# Designing a minibinder for a hemerythrin family protein

Target, a hemerythrin family protein from Pseudomonadota: MLRCTIFRIMERGFANSKNDMIDLSEWKPEYSVGNTTLDNQHQKLLQLCKHVSQYQCDGTKASIETFHSILSELAFYAERHFELEEDVLRRVWYPRLQEQIQEHDAYREWLTEFLCVAMHGNIDKSTLQNYLEQWWVGHILDSDMQYSCYLKK

Starting binder: MERVLELLGEDNPRGKKARRKFFKLVVKNSATAMEELAKSGDDSDDDESKISEVFSKARETALEELEKIVEKELKKEKKQ

In silico complex, binder last:
């Protein structure tokens, strides 16, 4: 009855969407998808989301460069995670793999656009923070939880 | 370099293609730089300044590589 657990998580997430954004930055055992490597990558990406929330621009060149470095770091770690996740799901013949890839592509496109806009001077932390929190919450608690029963422990 | 930055901001298929290429180059160069950092002793995972420098260099290199690609395409178009 793993799907019943997924329904309960989705129902709570829908009712608590605003409050759960901060809570997802703290890892909880119910976020596990049943694969230690993927879970560790999820934790790293949530830590990067927390780093974005703690970033403060003081107007110096160094602080602006730190923001761009965070964006590049997000791109790097997300892409490594997507590549492994897609490969793992392909090997276990996950029937909804193409839906996972589509979600990953939406993230790639959004971050690509944001990264390029930021290079033109738009340091919009609030937009980045809100997108990352909403995207990773929805991805881990909905899409990734659906594949957990296909993974071998 | 300003020409590449302008291309990356264009709201058209050329700009979109360039942005996708830039993203891939950033990821590729970041992976290379992180591998080099890991070879140097693994004492830098918590060093915020070293990690920031790795990703800054990867982004700058990606812009330079994209500029070379764009210049090659312009020369190709002129030869016709």
């Amino acid at each position: 009855m793993l799907r019943c657990t997924i329904f309960r998580i989705m129902e709570r997430g829908f009712a608590n969407s605003k409050n759960d954004m901060i809570d997802l930055s703290e890892w909880k055992p119910e976020y596990s998808v049943g694969n230690t490597t993927l879970d560790n990558q999820h934790q790293k990406l949530l830590q990067l989301c927390k780093h974005v929330s703690q970033y403060q621009c003081d107007g110096t060149k160094a602080s602006i460069e730190t923001f761009h470095s965070i964006l590049s770091e997000l791109a790097f770690y997300a892409e490594r995670h997507f590549e492994l996740e897609e490969d793992v799901l392909r090997r276990v013949w996950y029937p909804r793999l193409q839906e996972q890839i589509q979600e990953h592509d939406a993230y790639r496109e959004w971050l690509t656009e944001f990264l390029c806009v930021a290079m033109h001077g738009n340091i919009d932390k609030s937009t980045l923070q809100n997108y990352l929190e909403q995207w990773w919450v929805g991805h881990i608690l909905d899409s990734d939880m659906q594949y957990s029963c296909y993974l071998k422990k | 370099m300003e020409r590449v930055l302008e291309l990356l901001g264009e709201d058209n298929p050329r700009g979109k293609k360039a942005r996708r290429k830039f993203f891939k180059l950033v990821v590729k160069n970041s992976a290379t730089a992180m591998e080099e950092l890991a070879k140097s002793g693994d004492d830098s995972d918590d060093d915020e300044s070293k990690i920031s420098e790795v990703f800054s260099k990867a982004r700058e290199t990606a812009l330079e590589e994209l500029e070379k690609i764009v210049e090659k395409e312009l020369k190709k178009e002129k030869k016709q």

All structures and binding outcomes here come from computation, not measurement.

## The binder's third and second helices

The first candidate replaces binder Phe55 with Val and is predicted to bind far more weakly than the starting design. The ring lies across target Ser69, Ser72, Glu73 and Phe76, whereas with Val no reliable complex emerges. Val is probably too short to cover this stretch of helix, and Phe stays.

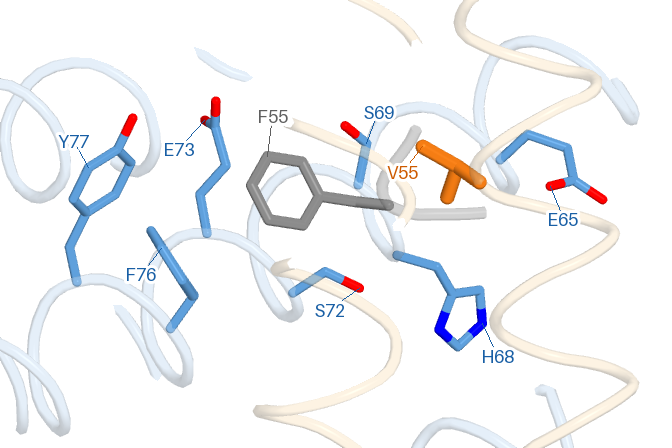
Binder Phe55 to Val near target Ser69, Ser72, Glu73 and Phe76, with the old side chain gray, the new one orange and target residues blue. The close-ups each come from a single predicted structure, whose polar contacts are dashed; a bond that most other predictions lack is treated as absent in the text.

Gly9 to Gln, Phe23 to Trp and Arg59 to Leu together give a better predicted binder. Trp23 keeps Phe's contacts with target Ala75, Arg108 and Leu111, reaches Tyr107, and hydrogen-bonds to Glu79, as Phe cannot. Leu59 trades a salt bridge to target Glu65 for nonpolar packing on Leu115 and Met119, while Gln9 makes no stable contact. No single replacement can be credited, and all three enter the best design so far.

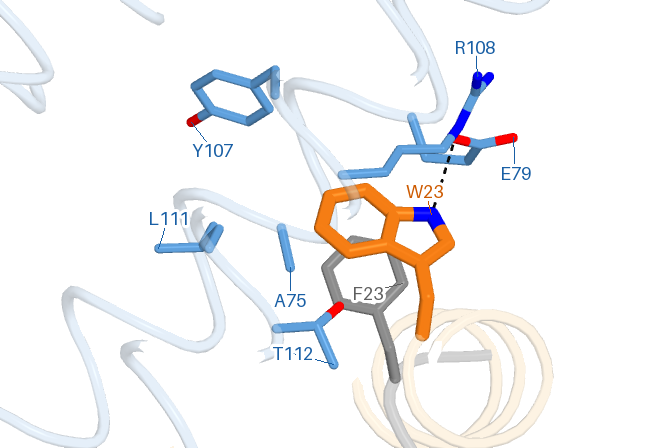
Binder Phe23 to Trp among target Ala75, Glu79, Tyr107, Arg108 and Leu111.

Changing Leu59 to Ile leaves predicted binding about the same. Ile keeps target Met119 but loses His68 and Leu115, so those contacts may be dispensable when a similar nonpolar side chain is present. Leu is retained.

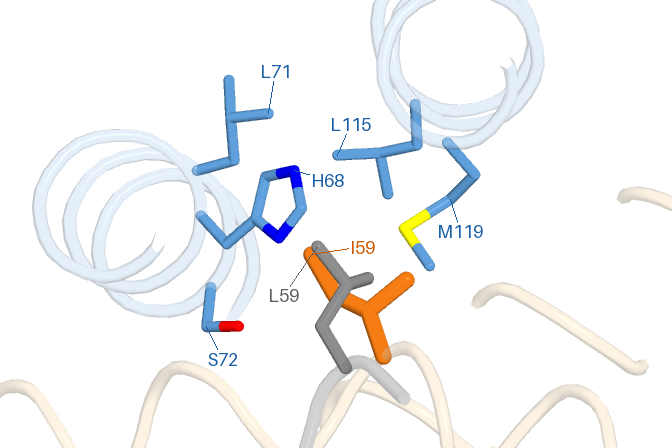
Binder Leu59 to Ile beside target His68, Leu115 and Met119.

With Met34 to Glu, the modelled interface improves. Met, on the second helix, packs against target Phe76 and Tyr77. Glu still touches Phe76, but also hydrogen-bonds to Tyr77 and forms a salt bridge with Arg80. A carboxylate appears to suit these polar groups, and Glu34 is carried forward.

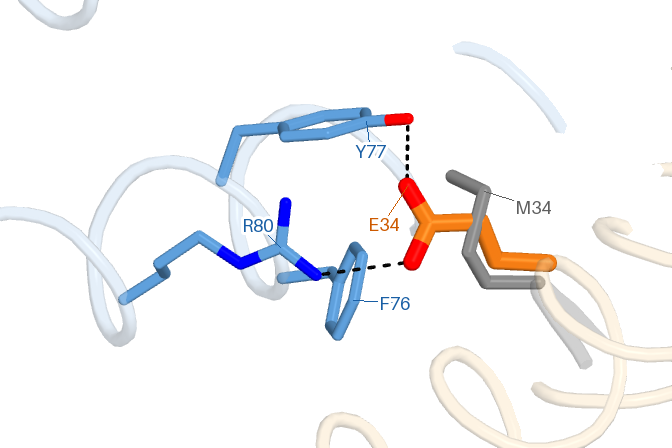
Binder Met34 to Glu beside target Phe76, Tyr77 and Arg80.

## Contacts across the target's helices

The next candidate combines Leu5 to Trp, Val26 to His, Glu34 to Phe and Leu59 to Gln, and the predicted effect is strongly negative. Trp5 adds a hydrogen bond to target His120, and His26 and Gln59 both bond to Ser72. However, Phe34 gives up the polar links to target Tyr77 and Arg80, and Gln59 leaves Leu115 and Met119. The new bonds may not repay those losses, and the set is dropped.

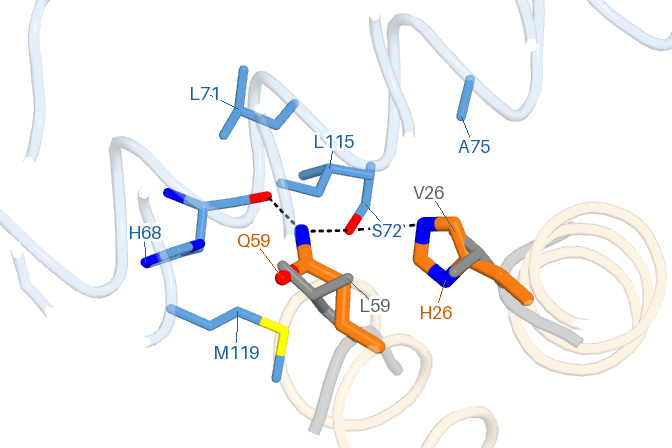
Binder Leu59 to Gln and Val26 to His near target His68, Ser72, Leu115 and Met119.

Arg19 to Phe makes a poorer predicted binder. Both side chains rest on target Thr112, but the ring exchanges a salt bridge with Glu109 for packing against Glu113. This acidic patch seems to prefer a positive charge, so Arg stays.

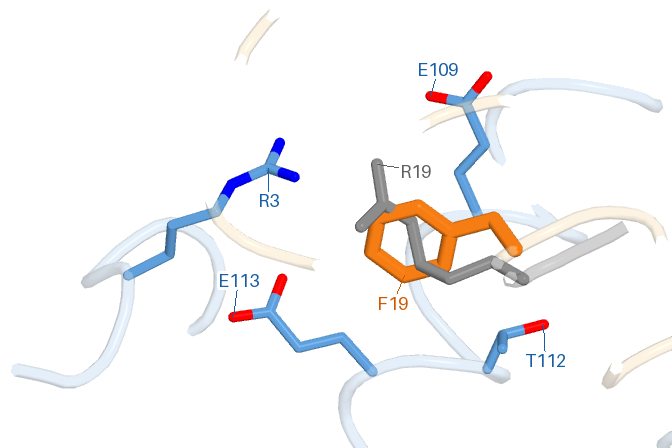
Binder Arg19 to Phe near target Glu109, Thr112 and Glu113.

When Arg19 to Thr, Phe22 to His, Val27 to Leu and Leu63 to Asp are combined, the modelled interface deteriorates sharply. The original residues respectively pair with target Glu109, cover Thr112 and Leu115, touch Phe76 and Glu79, and pack on Met119. The candidate has no dependable placement and is discarded. Losing the salt bridge and putting a charge beside Met119 are plausible but unseparated causes.

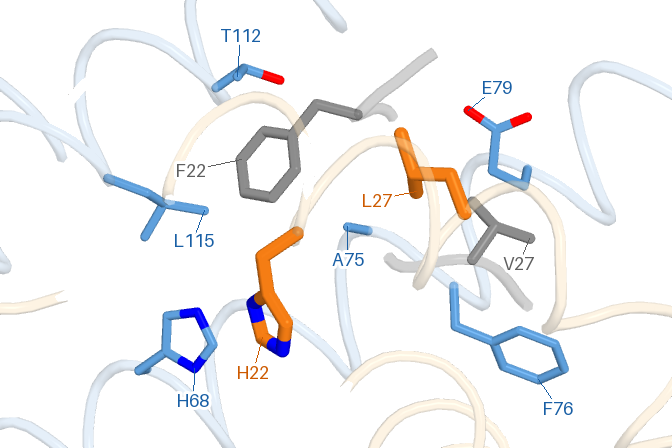
Binder Val27 to Leu and Phe22 to His near target Phe76, Glu79, Thr112 and Leu115.

Ser52 to Val has essentially no predicted effect. On the third helix, a hydrogen bond to target Thr66 gives way to packing on Glu65, Thr66 and Ser69, while binder Glu34 loses its bond to target Tyr77. Gains and losses may cancel, and the best design so far keeps Ser.

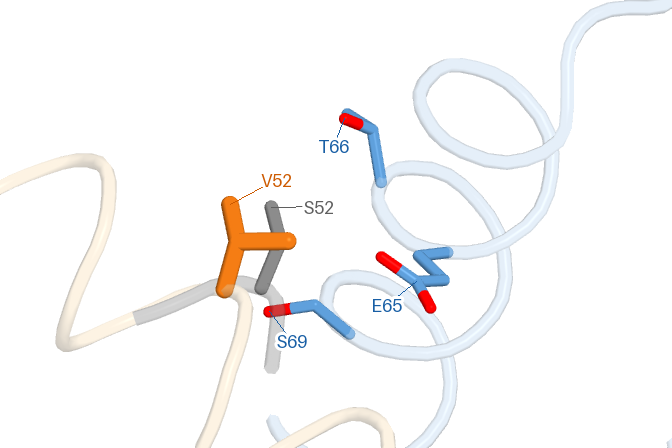
Binder Ser52 to Val against target Glu65, Thr66 and Ser69.

A candidate carrying Arg20 to Lys, Phe22 to Trp, Ser49 to Glu and Ser52 to Ala is predicted to bind more weakly. Trp22 extends Phe's coverage to target Cys116 and Met119, but Ala52 cannot hydrogen-bond to Thr66 and only grazes it. Lys20 and Glu49 make no lasting contact. The broader packing does not ensure a gain, and none of these is kept.

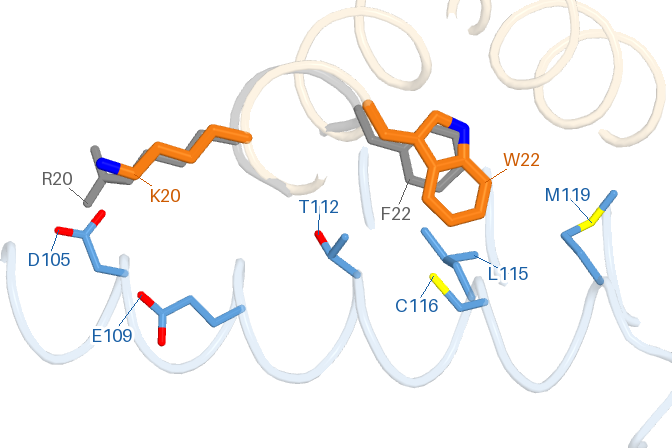
Binder Phe22 to Trp and Arg20 to Lys near target Glu109, Thr112, Leu115, Cys116 and Met119.

## The second helix and its neighbors

For Gln9 to Met, Val27 to Arg and Ser52 to Leu, the predicted effect is large and negative. Met9 touches target Cys116 as Gln does, and Leu52 moves from Thr66 to Ser69 and Ile70. Arg27 leaves target Phe76 and forms a salt bridge with Glu79, but also approaches the like-charged Arg108. The binder shifts, and its Trp23 loses Tyr107 and the bond to Glu79. Repulsion or crowding could be responsible, and the set is rejected.

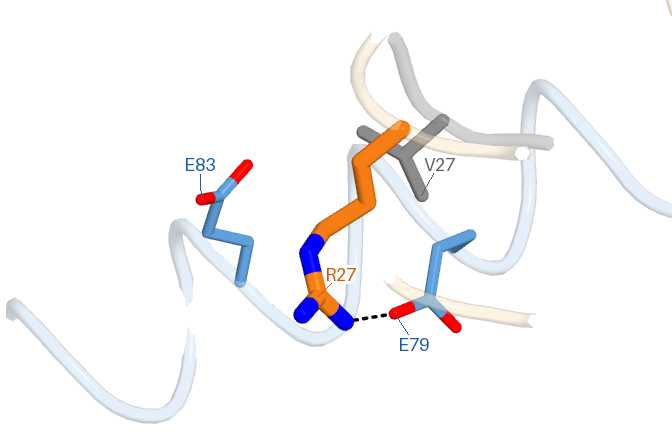
Binder Val27 to Arg near target Glu79 and Glu83, with the old binder laid onto the new pose.

Replacing Thr32 with Lys leaves the modelled interface much as it was. Neither side chain on this part of the second helix engages the target, which likely explains the indifference. Thr remains.

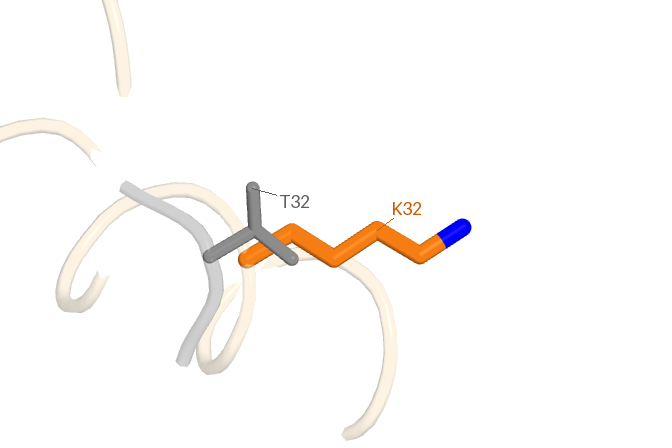
Binder Thr32 to Lys, with no target residue close enough to be drawn.

Val26 to Thr, Val27 to Met, Glu34 to Asp and Ser56 to Tyr yield a much poorer predicted binder. Met27 adds target Ala75, but Thr26 loses Val's light contacts and Tyr56 leaves Glu65. Asp34 keeps the charge yet misses target Tyr77 and Arg80, suggesting that reach matters, although the binder also shifts as a whole. These replacements are set aside.

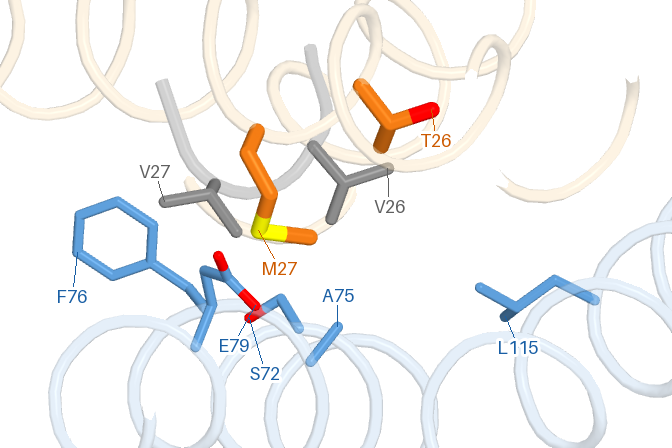
Binder Val27 to Met and Val26 to Thr near target Ser72, Ala75, Phe76 and Glu79.

## Around target Ser69 and Phe76

With Phe22 to Thr, Trp23 to Ile, Phe55 to Ser and Ser56 to Ala, the binder is predicted to bind far more weakly. No trustworthy complex forms once the rings covering target Leu115, the Tyr107 region and Ser72 are gone, along with the hydroxyl near Glu65. Shrinking Phe55 alone was already damaging, so the other replacements cannot be judged individually. All are dropped.

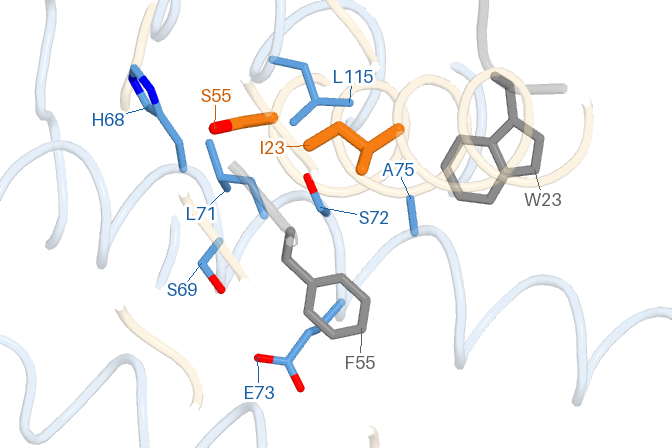
Binder Trp23 to Ile and Phe55 to Ser near target Ser69, Ser72, Glu73 and Ala75, with the variant laid onto the earlier design's pose.

The predicted effect of Glu34 to Leu is negative. Leu still packs on target Phe76 but cannot bond with Tyr77 or Arg80. Like the comparison with Met, this suggests that nonpolar contact alone is worth less here, and Glu stays.

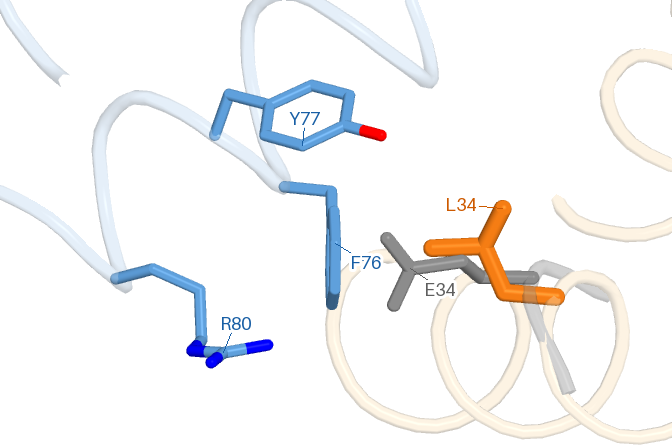
Binder Glu34 to Leu beside target Phe76, Tyr77 and Arg80.

Under Ser30 to Phe, Phe55 to Gln and Ser56 to Tyr, the modelled interface deteriorates. Phe30 spreads from target Phe76 onto Ser72 and Glu73, which Gln55 vacates while hydrogen-bonding to Ser69. Tyr56 keeps Ser's partners, but binder Glu34 loses target Phe76 and Arg80. A ring supplied from the second helix may be an incomplete substitute for Phe55, and the candidate is not kept.

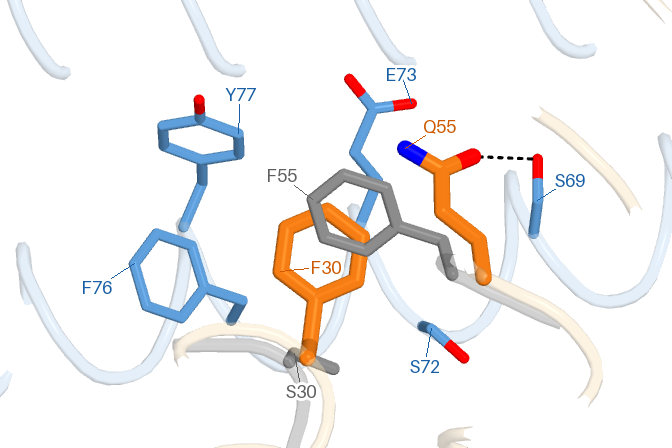
Binder Phe55 to Gln and Ser30 to Phe along target Ser69, Ser72, Glu73 and Phe76.

A candidate with Glu6 to Arg, Ser30 to Gly, Ser44 to Thr and Ser52 to Val is predicted to bind more tightly. Arg6 and the loop residue Thr44 make no consistent target contact, and Gly30 only brushes Phe76. Val52 again packs on target Glu65, Thr66 and Ser69, a change that was neutral alone. The first helix gains contacts with target Thr112, Met119 and His120, while binder Trp23 loses its bond to Glu79. The contacts do not reveal which replacement helps, and all four are kept.

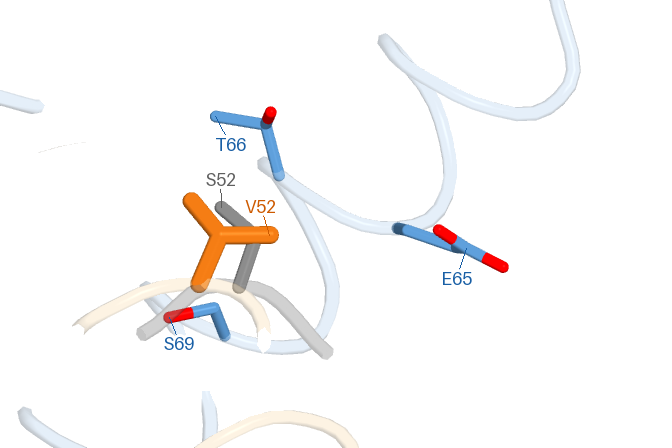
Binder Ser52 to Val beside target Glu65, Thr66 and Ser69.

## What this target wants

That candidate is the best overall, and a far better predicted binder than the starting design: MERVLRLLQEDNPRGKKARRKFWKLVVKNGATAEEELAKSGDDTDDDESKIVEVFSKALETALEELEKIVEKELKKEKKQ

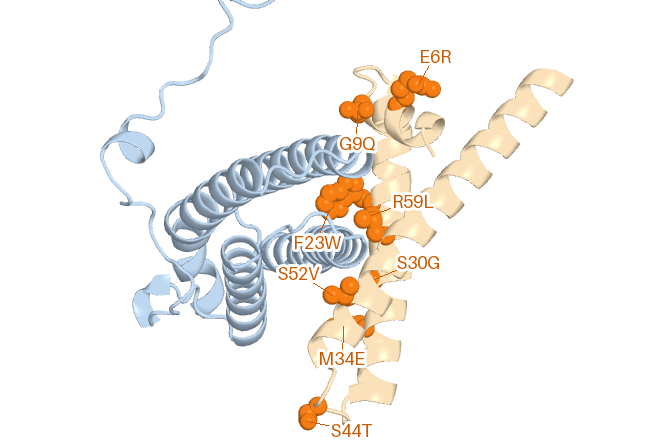
The whole final complex, with the target pale blue, the binder pale orange and side chains that differ from the start as orange spheres.

The predictions favor a broad ring at binder position 55, lying along the target from Ser69 to Tyr77. They favor Glu at 34, within reach of target Arg80, and Arg at 19, facing target Glu109. Single replacements support each of these choices.

Less directly, they favor binder Trp23 against target Ala75, Tyr107, Arg108 and Leu111, and nonpolar side chains at binder positions 5, 22, 59 and 63 over the target's Leu115 and Met119 patch. Binder position 59 accepts Leu or Ile, 52 accepts Ser or Val, and 32 accepts Thr or Lys.

The predictions argue against shrinking Phe55 or making positions 19 and 34 nonpolar. Longer side chains at 27 and polar ones at 59 or 63 also warrant caution, though they were introduced only alongside other replacements. Extra hydrogen bonds or wider packing do not by themselves ensure tighter predicted binding.